The target is a helix-turn-helix transcriptional regulator from Streptosporangiaceae: MSTAKAVDVLDRALDGYEQIGALSDAARVRARLRALGVRRRHWNQPQRPTSGWESLTDTERAVAGLIARGMTNRQIAQRMFLSPHTVSTHLRRMFGKLDIASRTELARIVAEKCPELVKGG

The starting binder is a 126-residue nanobody: QVQLQESGGGLVQAGGSLRLSCAASGNTSSIFGMGWYRQAPGKERELVASITSGGNILYADSVKGRFTISRDNAKNTVYLQMNSLKPEDTAVYYCAAVALIPAPGSSSVREVKEYWGQGTQVTVSS

This is the structural model for those sequences.
């Protein structure tokens, strides 16, 4: 496999891991890309805080919005083309990042921080 | 805005094959994932196959091993190759996309929006 082909495969994997919030997997892929000589400016910059609403990824914010609209994990999984396990993983991570224990608390935070996500499109 | 255009449906005998296409246009950079749903008369719409922009693929159990979803990023087009078709695959097939929309002047997601194609009929005769 050529280096260019290897970079392409790893870039696709990185996008997937980042999209689902698999941070340790994404970090491993970034390390492999760096070993192949690939550098991205955004990899060396602070991405986000480690806790609080601002620490949520785009995917986590999307899931949180659908939770606040009253959707079940299964409905969210279908809407976002994720497995139910992946949705549960996003919830667990969000609960940790926000220091909360329930979907009701999550919905309240979404309504406060980003009411547009609750109203939908 | 995202527009979805489906093609490739039709009538085929059991055991045959069809390839569906769904071309996306408009703000395609906001697309998180695309997929195919189907709805047979009197049944609920069900997810058949999907692919996210990161390359993650899911299939319904009823089509695994027979259907293959793929994406051509240069054409912003998603394909569903349907092999070994059965009469129970008869349905209207819909392309759908989910997009993560930032607020104006922000990079933060403020809206999760879904888009649907018009549907294309697939009929599998016994």
């Amino acid at each position: 496999m050529s280096t260019a082909k290897a970079v392409d495969v790893l870039d696709r994997a990185l996008d997937g891991y980042e999209q689902i919030g698999a941070l340790s997997d994404a970090a491993r892929v970034r390390a492999r890309l760096r070993a192949l000589g690939v550098r991205r400016r955004h990899w060396n910059q602070p991405q986000r805080p480690t806790s609080g609403w601002e620490s949520l990824t785009d995917t986590e914010r999307a899931v949180a919005g659908l939770i606040a609209r009253g959707m079940t994990n299964r409905q969210i999984a279908q809407r976002m083309f994720l497995s139910p396990h992946t949705v549960s993983t996003h919830l667990r991570r969000m609960f940790g990042k926000l220091d909360i224990a329930s979907r009701t608390e999550l919905a309240r935070i979404v309504a406060e921080k980003c009411p547009e996500l609750v109203k939908g499109g | 805005q995202v527009q979805l255009q489906e093609s490739g449906g039709g009538l085929v005998q059991a055991g045959g094959s069809l390839r569906l296409s769904c071309a996306a246009s408009g703000n395609t950079s906001s697309i998180f994932g695309m997929g195919w749903y189907r709805q047979a008369p009197g049944k609920e719409r069900e997810l058949v196959a999907s692919i996210t922009s990161g390359g993650n693929i899911l299939y319904a159990d009823s089509v695994k091993g027979r259907f293959t979803i793929s994406r051509d990023n240069a054409k912003n087009t998603v394909y569903l190759q349907m092999n070994s078709l059965k009469p129970e695959d008869t349905a209207v097939y819909y392309c759908a996309a989910v997009a993560l929309i930032p607020a104006p002047g922000s990079s933060s997601v403020r809206e999760v929006k879904e888009y649907w194609g018009q549907g294309t009929q697939v009929t599998v005769s016994s």

The site spans helical target residues, including D58, R61, A62 and R79, and a loop carrying F81 and L82. Numbering is sequential along each chain, with no antibody scheme. All structures and effects on binding are computed estimates, untested by experiment. Each candidate makes replacements in the incumbent, the best nanobody so far, and is compared with it.

## Candidate 1

What does R110I, in CDR3, do to the starting design?

Result: It ranks better and becomes the incumbent. Arginine lies against target C114 and E116, with a backbone hydrogen bond to L117. Isoleucine instead meets target D58, R61 and A62 in a shifted pose. Binder Y37 loses its hydrogen bond to target Q78, while binder S108 trades one to R61 for one to target W53. A nonpolar side chain probably suits the methyl of A62 and the carbon stems of its charged neighbors.

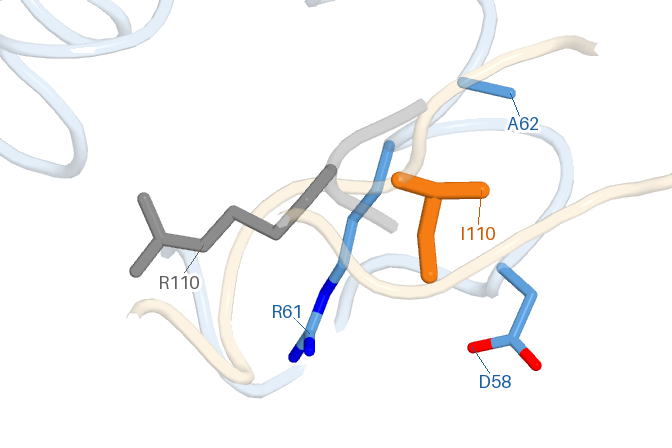
R110I beside target D58, R61 and A62, with the old binder overlaid on the new pose, the old side chain gray, the new orange and target residues blue. Dashes in these pictures mark polar contacts in a single prediction; the text follows the consensus of the predictions, so the two can differ.

## Candidate 2

How do F32L and G33Y in CDR1 fare with K113W in CDR3?

Result: The predicted loss is large. In the incumbent, F32 rests on target T59, M80 and L82, while G33 and K113 only graze target F81 and R79, respectively. The candidate cannot be placed reliably. Tyrosine may crowd F81, but no single replacement can be blamed.

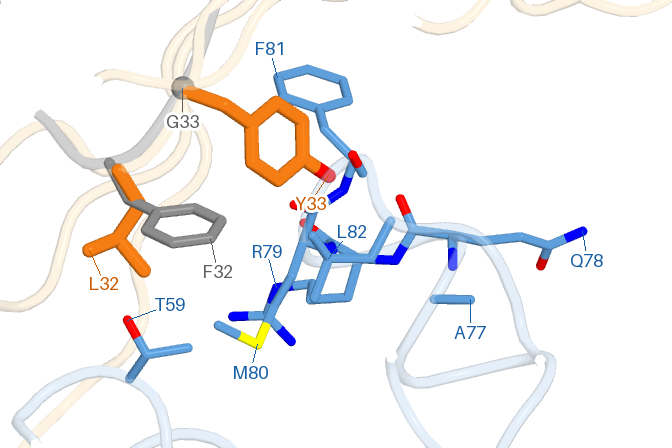
F32L and G33Y, overlaid on the incumbent's pose, near target T59, M80, F81 and L82.

## Candidate 3

What follows from S50I in CDR2 plus I110W and E111I in CDR3?

Result: This combination ranks far worse. The original residues contact target F81, the D58/R61/A62 patch and L117, respectively. The new pose is uncertain, though the added bulk at 50 or 110 may be hard to accommodate.

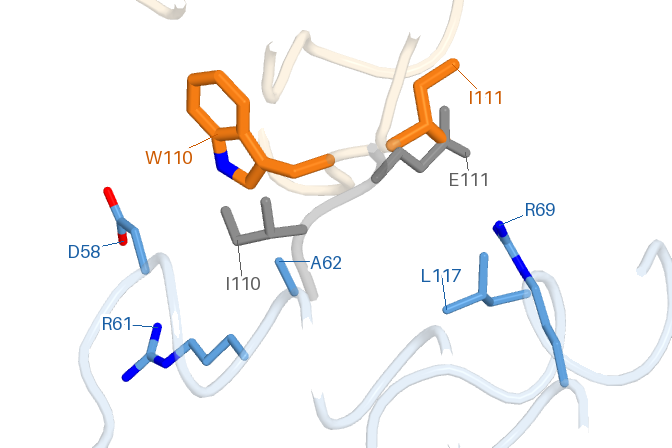
I110W and E111I, overlaid on the incumbent's pose, near target D58, R61, A62, R69 and L117.

## Candidate 4

Where does L58Q in CDR2, with P104R and I110L in CDR3, rank?

Result: It ranks better, and all three replacements carry forward. Binder L58 touches target F81 and L82; glutamine keeps the L82 contact and hydrogen-bonds to the F81 backbone. R104 brushes target C114 and E116, where proline has no steady partner. L110 occupies the same patch as isoleucine, and binder V112 loses target A62. The new hydrogen bond is a plausible contributor, but its effect is not isolated.

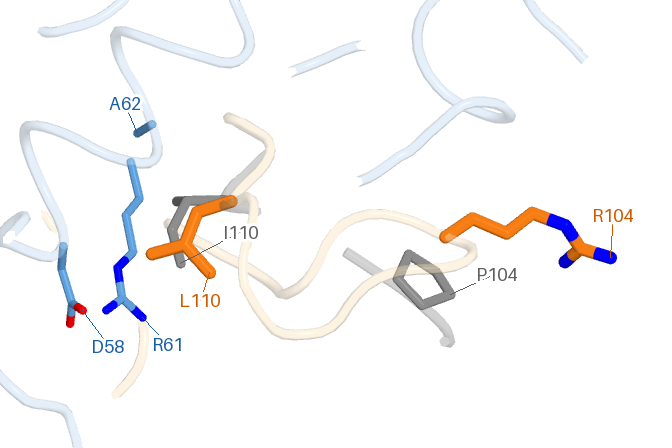
I110L and P104R, with target D58, R61 and A62.

## Candidate 5

What happens when L110D puts an acid in CDR3?

Result: A large predicted loss follows. Aspartate leaves the target's D58/R61/A62 patch for E116 and a backbone hydrogen bond with L117. The pose shifts, and binder S108 loses its hold on target W53. A carboxylate is probably unwelcome beside acidic D58 and nonpolar A62.

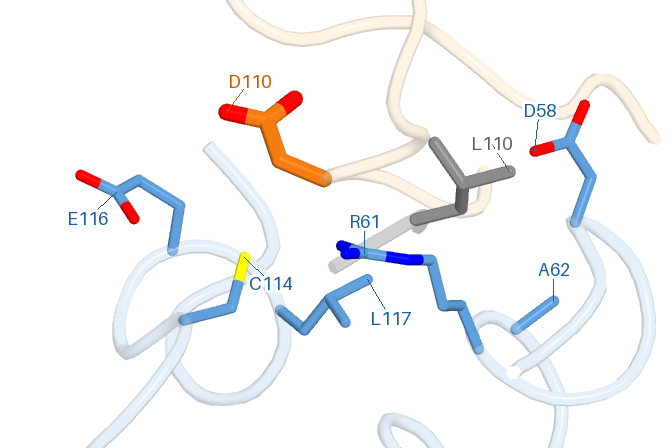
L110D, with target D58, R61, A62, C114, E116 and L117.

## Candidate 6

How does E114H, in CDR3, compare?

Result: The ranking is essentially unchanged, so E114 stays. Glutamate forms a salt bridge with target R79; histidine still lies against that residue and hydrogen-bonds to its backbone. One polar interaction apparently compensates for the other.

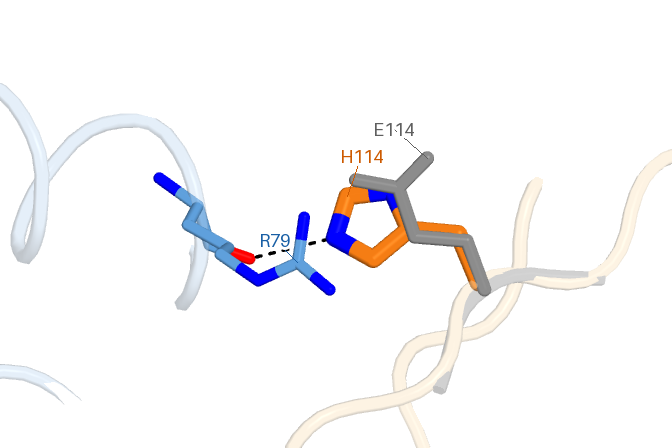
E114H beside target R79, with the old binder overlaid on the new pose.

## Candidate 7

What comes of G33F, S50M and L110Y, one in each CDR?

Result: Together they rank far worse. All three enlarge side chains, two beside target F81 and one at the D58/R61/A62 patch. Crowding is plausible, but there is no dependable pose to show where.

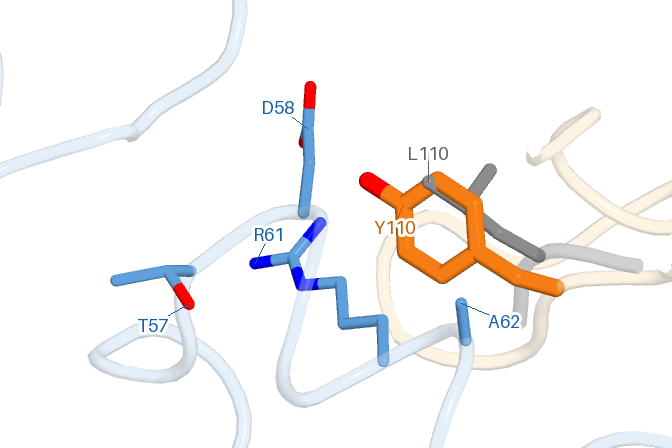
L110Y, overlaid on the incumbent's pose, near target T57, D58, R61 and A62.

## Candidate 8

How does the longer acid of L110E fare?

Result: It ranks far worse. The pose shifts, and glutamate gives up leucine's patch to sit against target E116, close to a like charge. Binder S108 again loses target W53. Both acids suggest that this position is poorly suited to negative charge.

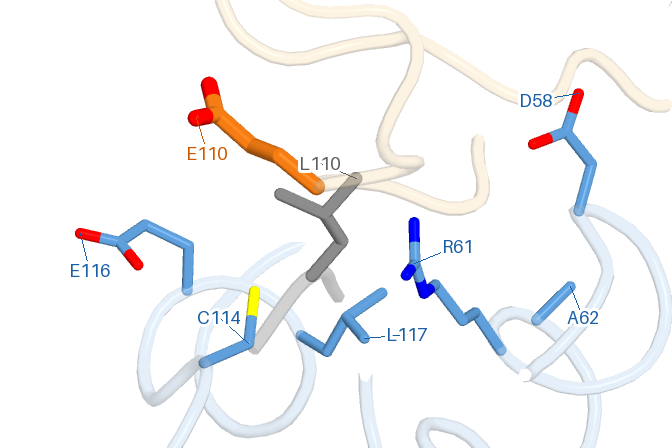
L110E, with target D58, R61, A62, C114, E116 and L117.

## Candidate 9

What is the effect of G33V alone, in CDR1?

Result: It brings a large predicted loss. Valine presses on target F81, which glycine only skims, and binder A96 also gains contact there. However, binder L47 and T52 lose F81, and binder Q58 loses its hydrogen bond. Glycine probably leaves room for the ring to settle, consistent with the losses involving tyrosine and phenylalanine at 33.

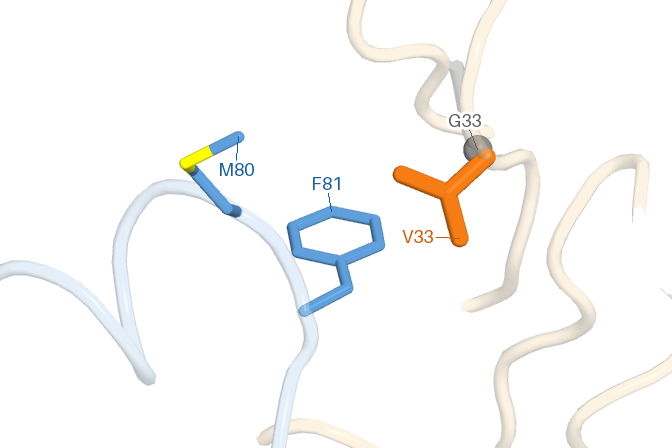
G33V beside target M80 and F81.

## Candidate 10

Does A103M, in CDR3, change the ranking?

Result: It ranks about level, and A103 stays. Methionine reaches target C114 and L117, which alanine hardly meets, and binder S107 and L110 gain backbone hydrogen bonds to target R61. Losses may offset this: binder V109 leaves target W53 and V110, and binder E111 loses its salt bridge to target R69.

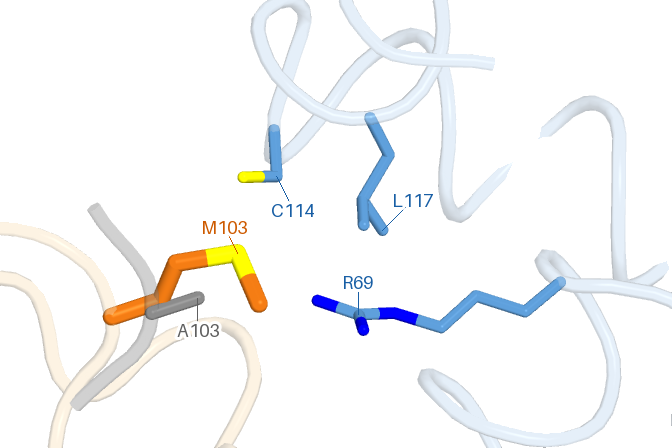
A103M, with target R69, C114 and L117.

## Candidate 11

How do G35Y, Q58L and L110P, spread across the three CDRs, perform?

Result: The candidate ranks far worse. With no trustworthy pose, the cause is unresolved. Tyrosine adds bulk where glycine grazes target F81, leucine cannot make glutamine's side-chain hydrogen bond, and proline constrains the backbone at the D58/R61/A62 patch.

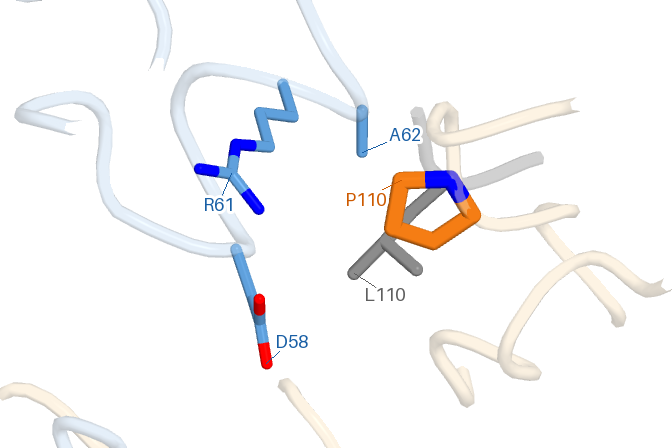
L110P, with target D58, R61 and A62.

## Candidate 12

What about T52L in CDR2 with L100Y and V112E in CDR3?

Result: This is a large predicted loss. In the incumbent, T52 meets target F81, L100 meets target D58 and A62, and V112 nestles among target L66, R79 and M80. The new contacts cannot be assigned with confidence; added bulk or a partly buried charge could be responsible.

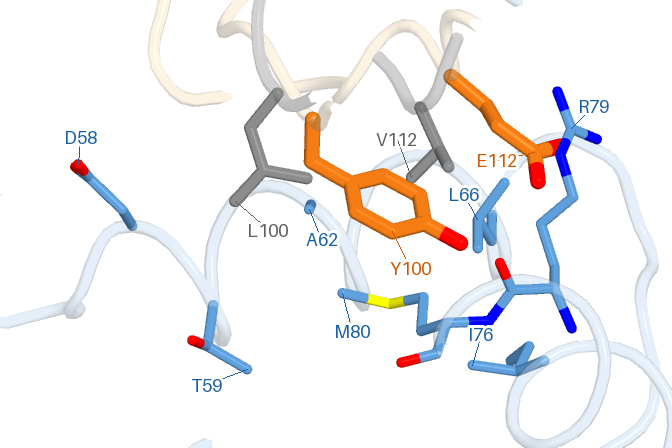
V112E and L100Y, overlaid on the incumbent's pose, near target D58, A62, L66, R79 and M80.

## Candidate 13

What does A96L do at the base of CDR3?

Result: It makes little difference, and A96 remains. Leucine turns a marginal contact with target F81 into a fuller one, but binder Q58 loses its hydrogen bond there. The two effects may cancel.

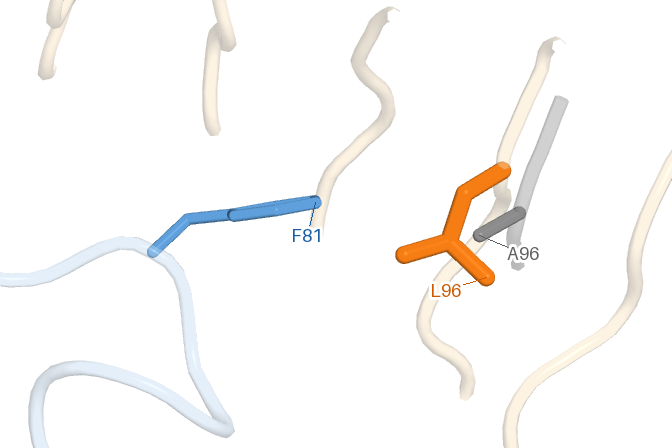
A96L beside target F81.

## Candidate 14

How does T52G in CDR2 combine with S106T and E114L in CDR3?

Result: The trio ranks far worse. Their respective contacts with target F81, C114 and R79 all fade, and the R79 salt bridge disappears. Binder L47 also loses F81, binder Q58 its hydrogen bond, and S108 its packing against target W53. The loss may be cumulative.

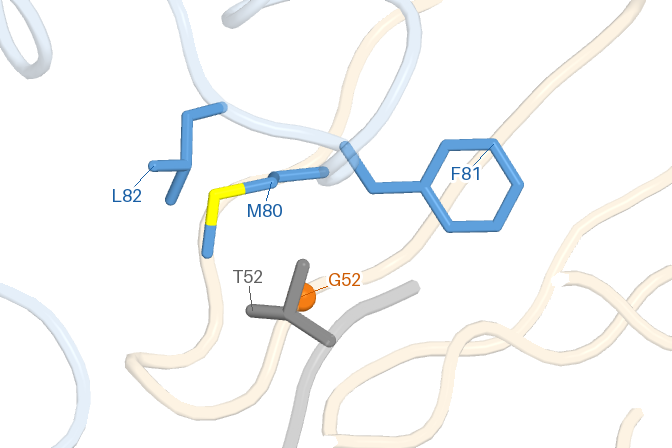
T52G, with target M80, F81 and L82.

## Candidate 15

Where does R104H, in CDR3, leave the design?

Result: It roughly ties with the incumbent, which is retained. Histidine contacts target E116 more fully than arginine, and binder S107 and L110 gain backbone hydrogen bonds to target R61. Binder S106 and S108 lose packing against target C114 and W53, respectively, perhaps an even trade.

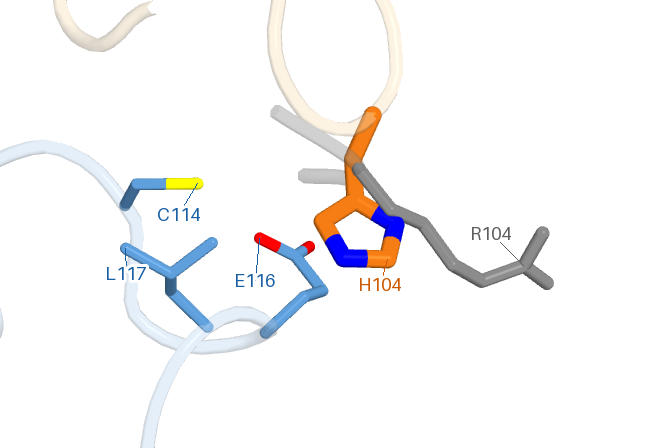
R104H, with target C114, E116 and L117.

## What the predictions favor

The best design is candidate 4, which ranks far better than the start and differs from it by L58Q, P104R and R110L: QVQLQESGGGLVQAGGSLRLSCAASGNTSSIFGMGWYRQAPGKERELVASITSGGNIQYADSVKGRFTISRDNAKNTVYLQMNSLKPEDTAVYYCAAVALIPARGSSSVLEVKEYWGQGTQVTVSS

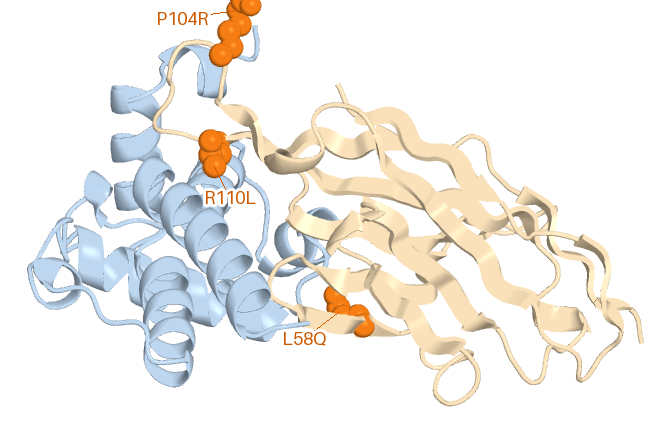
The final complex, with the target pale blue, the binder pale orange and side chains that differ from the start as orange spheres.

The predictions favor a cradle for target F81, formed by binder Y37, L47, S50, T52 and V98, with glycine leaving space at 33. Beside it, binder Q58 offers an amide to the F81 backbone, and aromatic F32 covers target T59, M80 and L82.

Along the helices, they favor a medium aliphatic side chain, leucine or isoleucine, at binder 110. Nonpolar binder L100, V109 and V112 extend the packing, S108 holds target W53, and acidic E111 and E114 pair with target R69 and R79. Histidine serves about equally at binder 114, and extra contact from 96, 103 or 104 brings no clear predicted gain.

The predictions disfavor acids at binder 110 and added bulk at 33. Aromatics or proline at 110, larger residues at 35 or 50, changes at 52 and charge at 112 also warrant caution, although these appear only in combinations.